# Reading mutations in a minibinder against a plastid-lipid-associated protein

The starting design is a 67-residue minibinder that lays two helices and a C-terminal tail against its target, the probable plastid-lipid-associated protein 11 of Arabidopsis thaliana chloroplasts.

Target sequence: CSIFANPAQRAKRKLLELISEEDRGLRTQKDPKKRDEIVNAIESMTVIGRSSITTDDSLSATWRLLWTTEKEQLFIIEKAGLFGTTAGDVLQVIDVNKRILNNVITFPPDGVFFVRSDIDIASPQRVNFRFNSAVLRGKNWELPLPPFGKGWFENVYMDGEIRVAKDIRGDYLIVDRAPYNWTESFV

Starting design: MSIEEELRELFEEFTEGMFRVLREAAQGKNVLPEARRVARNFREKLLKIFEKHGVENPKDYPYFFFI

Co-folded model of the target and the binder:
Amino acid sequence: CSIFANPAQRAKRKLLELISEEDRGLRTQKDPKKRDEIVNAIESMTVIGRSSITTDDSLSATWRLLWTTEKEQLFIIEKAGLFGTTAGDVLQVIDVNKRILNNVITFPPDGVFFVRSDIDIASPQRVNFRFNSAVLRGKNWELPLPPFGKGWFENVYMDGEIRVAKDIRGDYLIVDRAPYNWTESFV
Amino acid sequence: MSIEEELRELFEEFTEGMFRVLREAAQGKNVLPEARRVARNFREKLLKIFEKHGVENPKDYPYFFFI
């Protein structure tokens, strides 16, 4: 830990510490005081990031879920544990030049649920998305599902390690850059 | 019940069906009949919810979970 970290680096470290024991948000759902602390830390990151462009080529990455308030993602993660499995990495795979975003939830050893989206850059920090298809896949089978919905998210802070976003529903997402790339190919 | 609550309940029902399929697949069972049933149930109920609440263009509906 550097003793001369700048204010932005200190705010980032505090945010990451606040979310580190929250089980990707499952514990936060039960603790409104903790949620308020994390949201306040997100607002600090928003201030730090407010003049930046967070929709350039550096947005293209495989992003891993660190923390969210979205009840739907958290329900899947929680239920996986109750059914004797664990949701693996939860991913958002973005390619700005190809204008695509895939939302991915892995269920080792062979299960994958993913949703394909088209995206467009609406502003320096805002991305519009529209779901276009969804798939539940196992070892030797795959099932197309009907997708629906559109929305937007804003990356209020992004750097070489993490991204902090807020979306049309008022939910928050904190992700980091995975050290791997995810593809639709079977693993 | 609001459309949001109905969609959430359907999503939860779908999630439970998805895990049932994944569990059966791990046991070596032929899951396609059950997987098709889960997908059909989701599709049919989704359409009924949108019809009930007067949603004319479901593809443009601004509500879907985001990861």

The binder's first helix covers a hydrophobic surface that includes the target's F75, I76, F83 and F107. Its second helix follows the target from W141 to F148, and its tail reaches the target's charged R130, K150 and R169.

The structures and the effect of every mutation are inferred from computer predictions, not measured. Each variant is made from the best design so far, and only improvements are carried forward.

## 1. F64->S and F65->P

In the tail, F64 touches the target's F148, and F65 its E72 and F113. Would this variant hurt the binder's grip? Yes, it is predicted to weaken binding. S64 moves to the target's F129 and F131, P65 meets its E72 and F148, and the binder's R8 loses a salt bridge to E72. Removing both rings together may unsettle the tail, but neither mutation can be blamed alone.

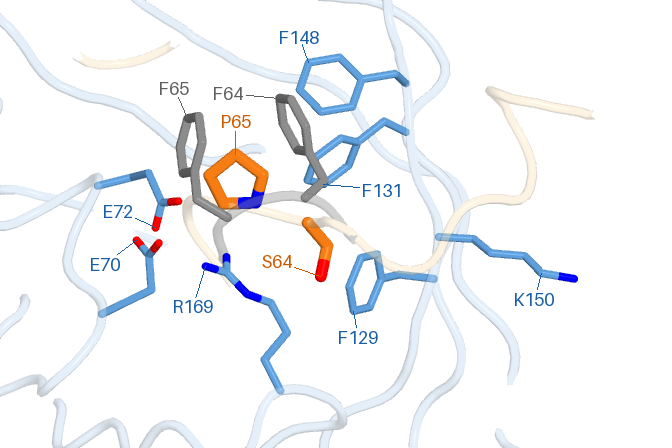
F64->S and F65->P, with old side chains gray, new ones orange, and target residues including E72, F131 and F148 blue. In every panel, a dashed line is a polar contact in that particular model; the text counts only contacts that most of the models share.

## 2. R20->D and L22->F

On the first helix, R20 grazes the target's F83, while L22 rests on its F107, L136 and W141. Is this pair likely to strengthen binding? Yes, by prediction, and both mutations are kept. D20 stays peripheral, while F22 adds the target's G111, V112 and R137. The larger ring probably fills this site better, though its contribution is not isolated.

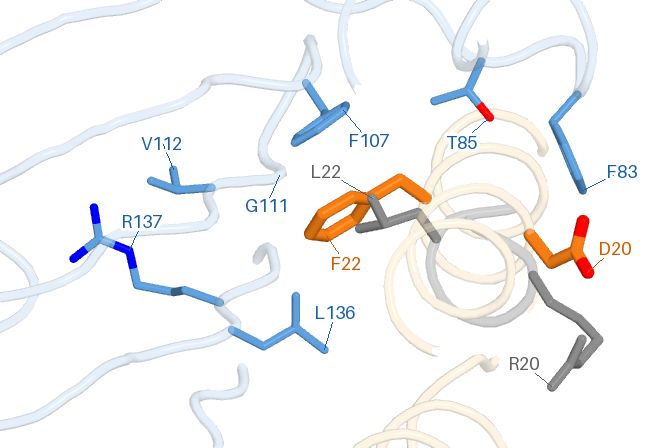
R20->D and L22->F with the target's F83, F107, V112 and L136.

## 3. F66->Y

The tail's F66 lies against target residues including Q73, I105 and F113. Keep the added hydroxyl, cut it, or stay indifferent? Indifferent, since predicted binding is flat. Y66 shifts toward the target's V115, F131 and F148 and hydrogen-bonds to the backbone of its P146, apparently trading one resting place for an equivalent one.

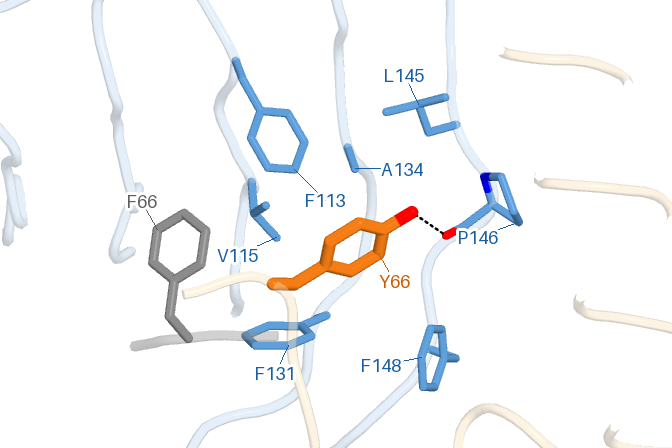
F66->Y, with the old binder laid onto the new pose, beside the target's F113, F131 and P146.

## 4. E16->L and Y63->V

E16, on the first helix, touches the target's F83. The tail's Y63 lies on the target's F129 and F131 and hydrogen-bonds to its K150, D167 and R169. Do these mutations hurt? No, modelled binding is essentially unchanged. L16 adds the target's F75. V63 loses the D167 and R169 bonds but keeps both aromatic neighbours and the backbone bond to K150, which may matter more.

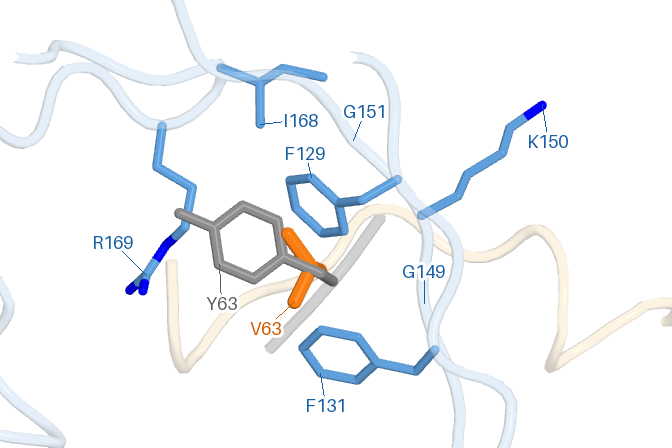
Y63->V with the target's F129, F131, K150 and R169.

## 5. F19->L, E56->K and F65->P

On the first helix, F19 sits among the target's I76, K79, A80, F83, T85 and F107. The binder's loop residue E56 has no lasting partner, and its F65 only brushes the target. Is it true that this variant would impair recognition? No, predicted recognition improves, and all three mutations are kept. L19 retains those neighbours except I76, K56 stays free, and P65 remains marginal. Leucine may fit more comfortably, but the contacts single out no cause.

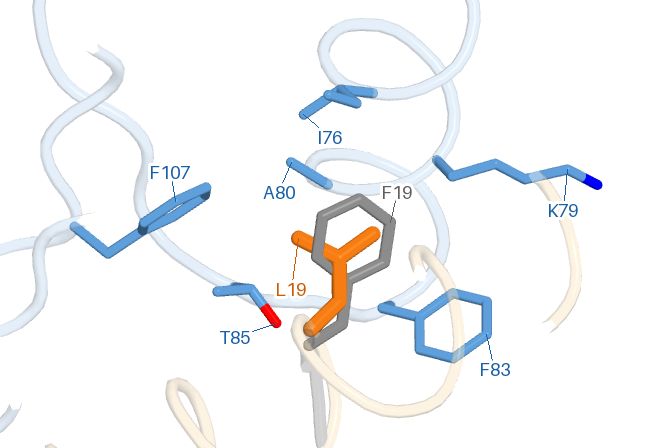
F19->L with the target's I76, K79, F83 and F107.

## 6. E12->Y and F64->N

E12, on the first helix, touches the target's F75, and the tail's F64 touches the target's F148. Would this variant loosen the grip? No, binding is expected to hold steady. Y12 adds the target's E72, while N64 moves to its F129 and F131 and bonds through the backbone to its R169. These gains may offset the lost ring.

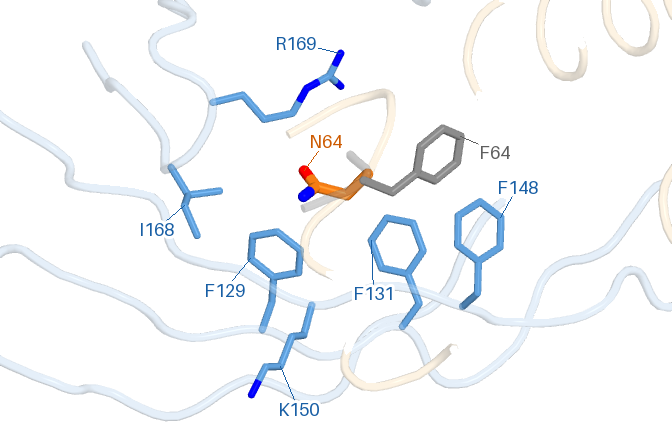
F64->N with the target's F129, F131, F148 and R169.

## 7. T15->M

T15, midway along the first helix, rests on the target's F75 and I76. Is methionine likely to strengthen binding? No, the prediction is neutral. M15 also reaches the target's F113, but the binder already covers that ring, so there may be little left to bury.

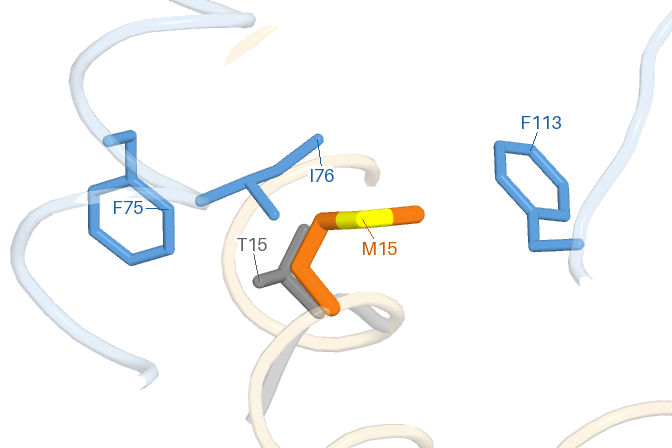
T15->M with the target's F75, I76 and F113.

## 8. I67->F

The binder's last residue, I67, touches the target's Q73, N103 and I105. Is a ring here one to keep, cut or shrug at? Shrug, as computed binding is level. F67 picks up the target's V115 and F131 just as the binder's F66 loses them, which suggests a simple exchange.

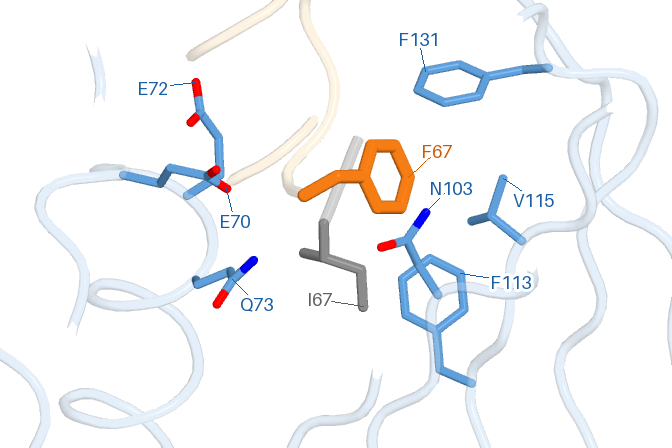
I67->F with the target's Q73, N103, V115 and F131.

## 9. F64->Y, P65->F and F66->P

In the tail, F64 touches the target's F148, P65 skims the surface, and F66 lies on the target's F113, V115 and F131. Does this reshuffle hurt? No, predicted binding hardly moves. Y64 reaches the target's F129 and F131 and hydrogen-bonds to its D167, F65 takes over F148, and P66 meets the target's E70, E72 and R169. The tail seems able to redistribute its rings.

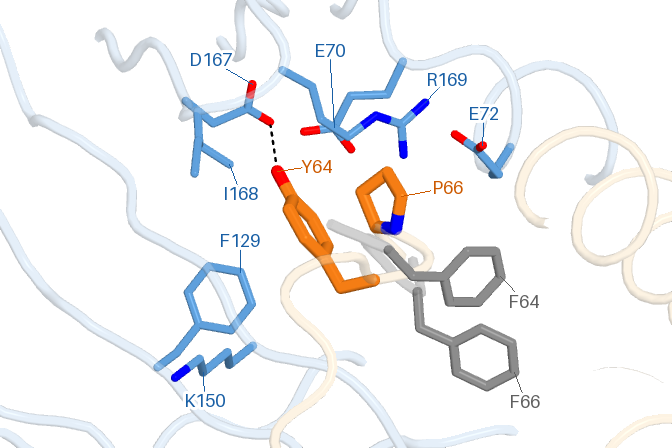
F64->Y and F66->P with the target's E72, F129, D167 and R169.

## 10. F66->L

The binder's F66 still lies on the target's F113, V115 and F131. Is it true that leucine would impair recognition? No, modelled recognition stays steady. L66 keeps V115 and finds the target's P147, so an aromatic ring appears optional here.

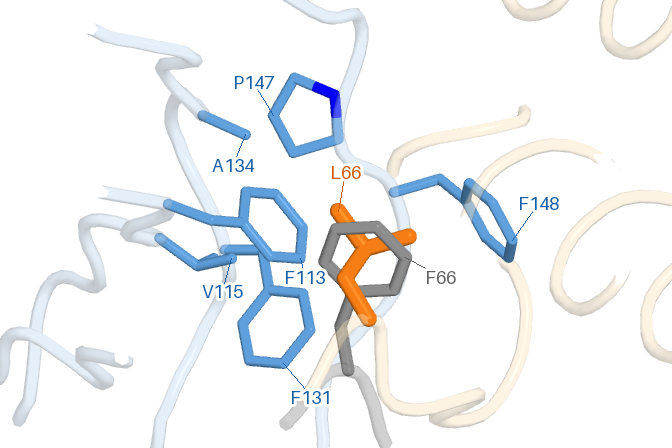
F66->L with the target's F113, V115, F131 and P147.

## 11. P65->A

The tail's P65 makes only glancing contact with the target's E70, E72 and R169. Would alanine hurt the grip? No, it is predicted to improve it slightly, and it is kept. A65 settles against E72, and the binder's F64 gains a backbone hydrogen bond to R169. Releasing proline's constraint may let the tail lie a little better.

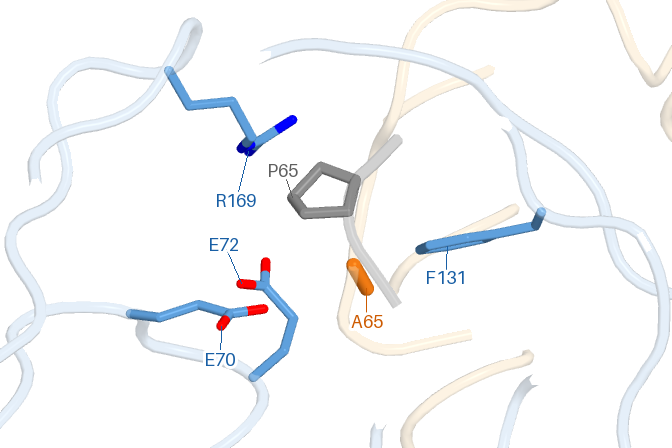
P65->A with the target's E70, E72, F131 and R169.

## 12. F66->M and I67->L

The tail's F66 now meets the target's Q73, N103 to I105 and F113, while its neighbour I67 touches the target's F113 and V115. Is this pair likely to strengthen binding? No, it is computed to be neutral. M66 keeps the same partners, and L67 exchanges V115 for the target's L145. Similar hydrophobic side chains seem interchangeable at the tip.

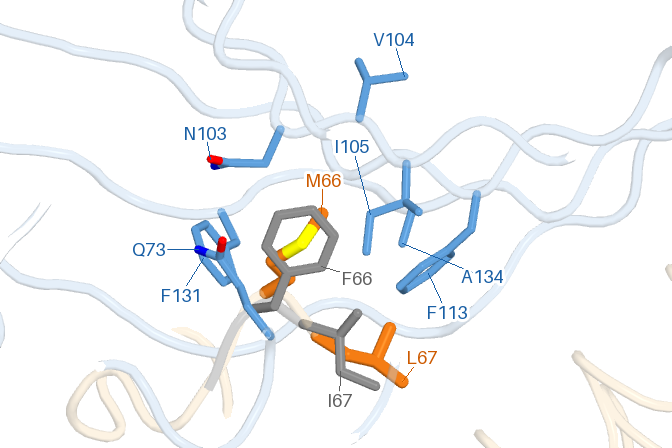
F66->M and I67->L with the target's Q73, N103, I105 and F113.

## 13. A35->M, F42->I and I67->M

On the second helix, A35 touches the target's W141 and F42 its P146. The tail's I67 rests on the target's F113 and V115. Keep, cut, or indifferent? Cut, because predicted binding worsens. M35 adds the target's L136 and L143, but I42 loses steady contact, M67 only skims the surface, and the binder's F22 loses the target's V112 and R137. These losses probably outweigh the gain, although no mutation is isolated.

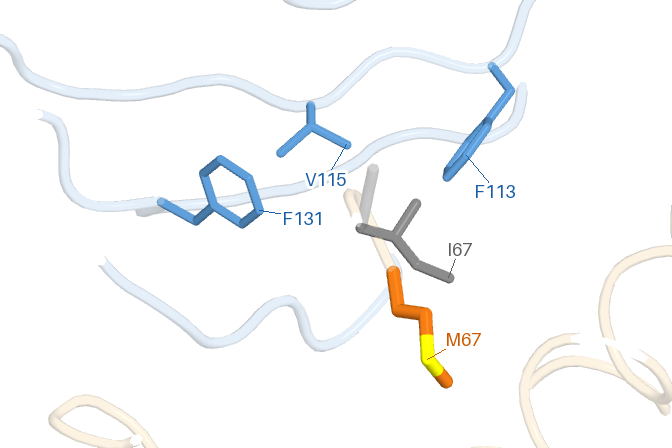
I67->M with the target's F113, V115 and F131.

## 14. Y63->I and F64->W

The tail's Y63 lies on the target's F129, F131 and R169 and hydrogen-bonds to its E70 and K150, while the adjacent F64 touches the target's F148. Does this variant hurt? No, expected binding is about the same. I63 loses the E70 bond but keeps the backbone pairing with K150, and W64 spans the target's E72, F148 and R169. Again, the tyrosine hydroxyl looks dispensable.

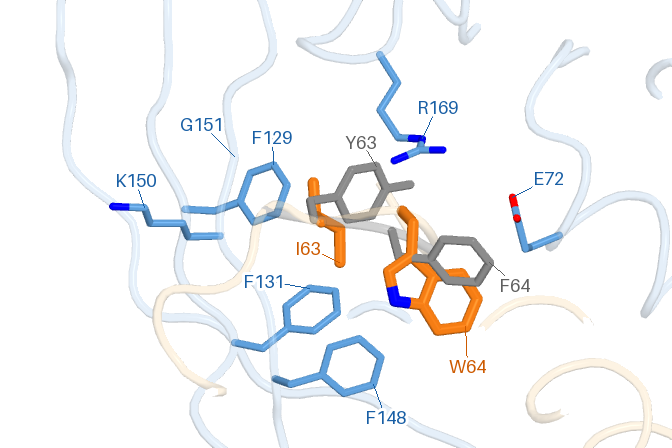
Y63->I and F64->W with the target's F129, F131, F148 and K150.

## 15. D60->E

The tail's D60 forms a salt bridge with the target's R130. Is it true that a longer acid would impair recognition? No, predicted recognition holds. E60 bridges to both R130 and the target's K150. The extra pairing may add little because water competes for such charges.

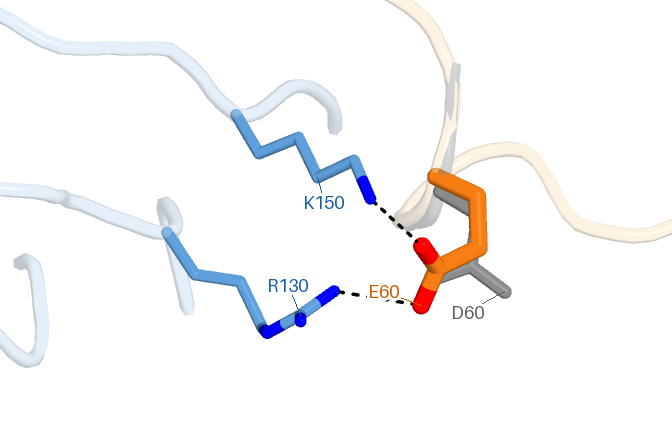
D60->E with the target's R130 and K150.

## 16. E12->L, F22->W and F50->N

On the first helix, E12 touches the target's F75, and F22 sits among its F107, L136 and W141. On the second, F50 touches the target's F148. Would this variant hurt the grip? Yes, modelled binding weakens. L12 keeps F75, W22 trades the target's V112 for its T85 and G138, and N50 loses steady contact. The binder's L19 also loses its backbone bond to T85. Crowding by tryptophan or lost packing at position 50 could be responsible.

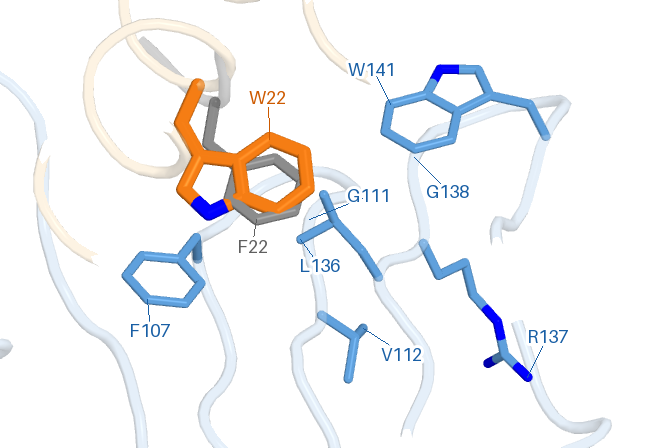
F22->W with the target's F107, V112, L136 and W141.

## 17. L19->V and D60->Q

The binder's L19 contacts the target's K79, A80, F83, T85 and F107, and the tail's D60 pairs with the target's R130. Is this variant likely to strengthen binding? No, it is predicted to weaken it slightly. V19 no longer reaches T85 or F107, and Q60 replaces the salt bridge with hydrogen bonds to the target's R130 and K150. Either the shorter reach or the missing charge could explain the dip.

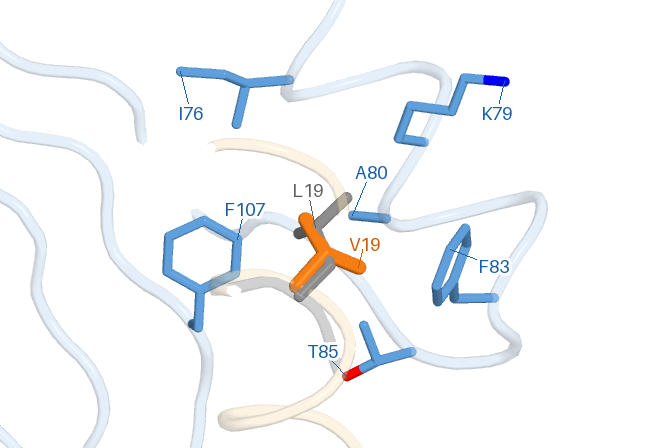
L19->V with the target's K79, F83, T85 and F107.

## 18. T15->Y, L46->V and F66->L

On the helices, T15 touches the target's F75 and I76, and L46 its P146 and F148. The tail's F66 lies by the target's Q73, I105 and F113. Keep, cut, or indifferent? Indifferent, as computed binding is flat. Y15 adds the target's E72, V46 keeps only F148, and L66 rests on the target's F113 and V115. Small gains and losses may cancel.

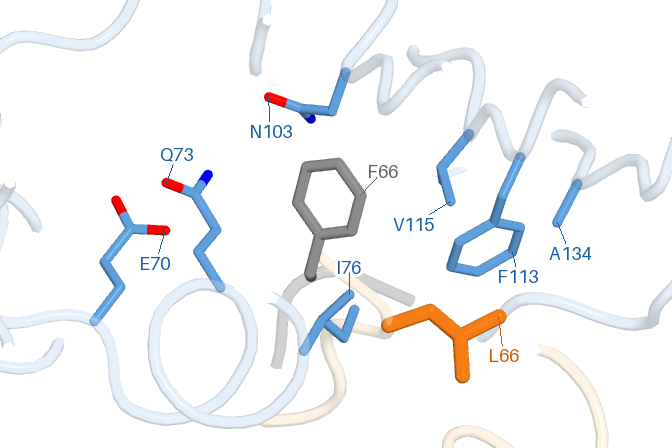
F66->L with the target's Q73, N103, F113 and V115.

## What this target wants from a binder

The best design overall combines F19->L, R20->D, L22->F, E56->K and F65->A, the last reached by way of proline. It is predicted to bind far better than the start, with a confidently modelled interface.

Final design: MSIEEELRELFEEFTEGMLDVFREAAQGKNVLPEARRVARNFREKLLKIFEKHGVKNPKDYPYFAFI

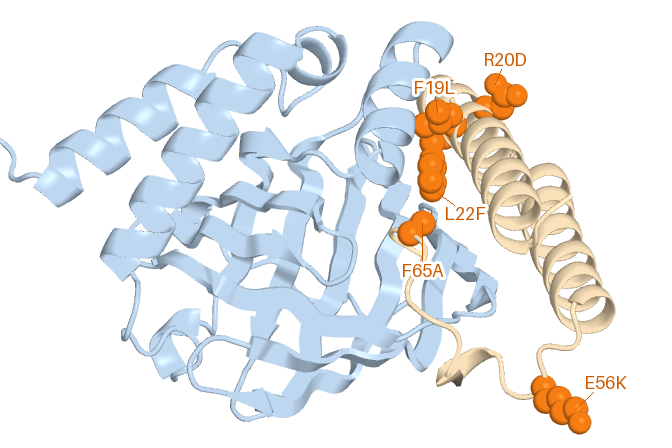
The whole final complex, with the target pale blue, the binder pale orange, and side chains that differ from the start as orange spheres.

The predictions favor a hydrophobic face on the binder's first helix, built from F11, F14, M18, L19 and F22. Size seems to matter, with leucine preferred at 19 and phenylalanine at 22, although both arrive alongside other mutations. On the second helix, they favor keeping A35 by the target's W141, and the rings of F42 and F50 by its P146 and F148.

In the tail, the favored pattern is an acid at 60 facing the target's R130, a hydrophobic or aromatic residue at 63 whose backbone pairs with the target's K150, and alanine slightly ahead of proline at 65. Positions 15, 64, 66 and 67 accept several side chains without predicted gain, so extra contacts alone are a poor guide.

The changes to avoid are known only from combinations: removing the rings at 64 and 65 together, enlarging 35 while shrinking 42 and altering 67, pairing tryptophan at 22 with a polar residue at 50, and, more mildly, shortening 19 while neutralizing 60.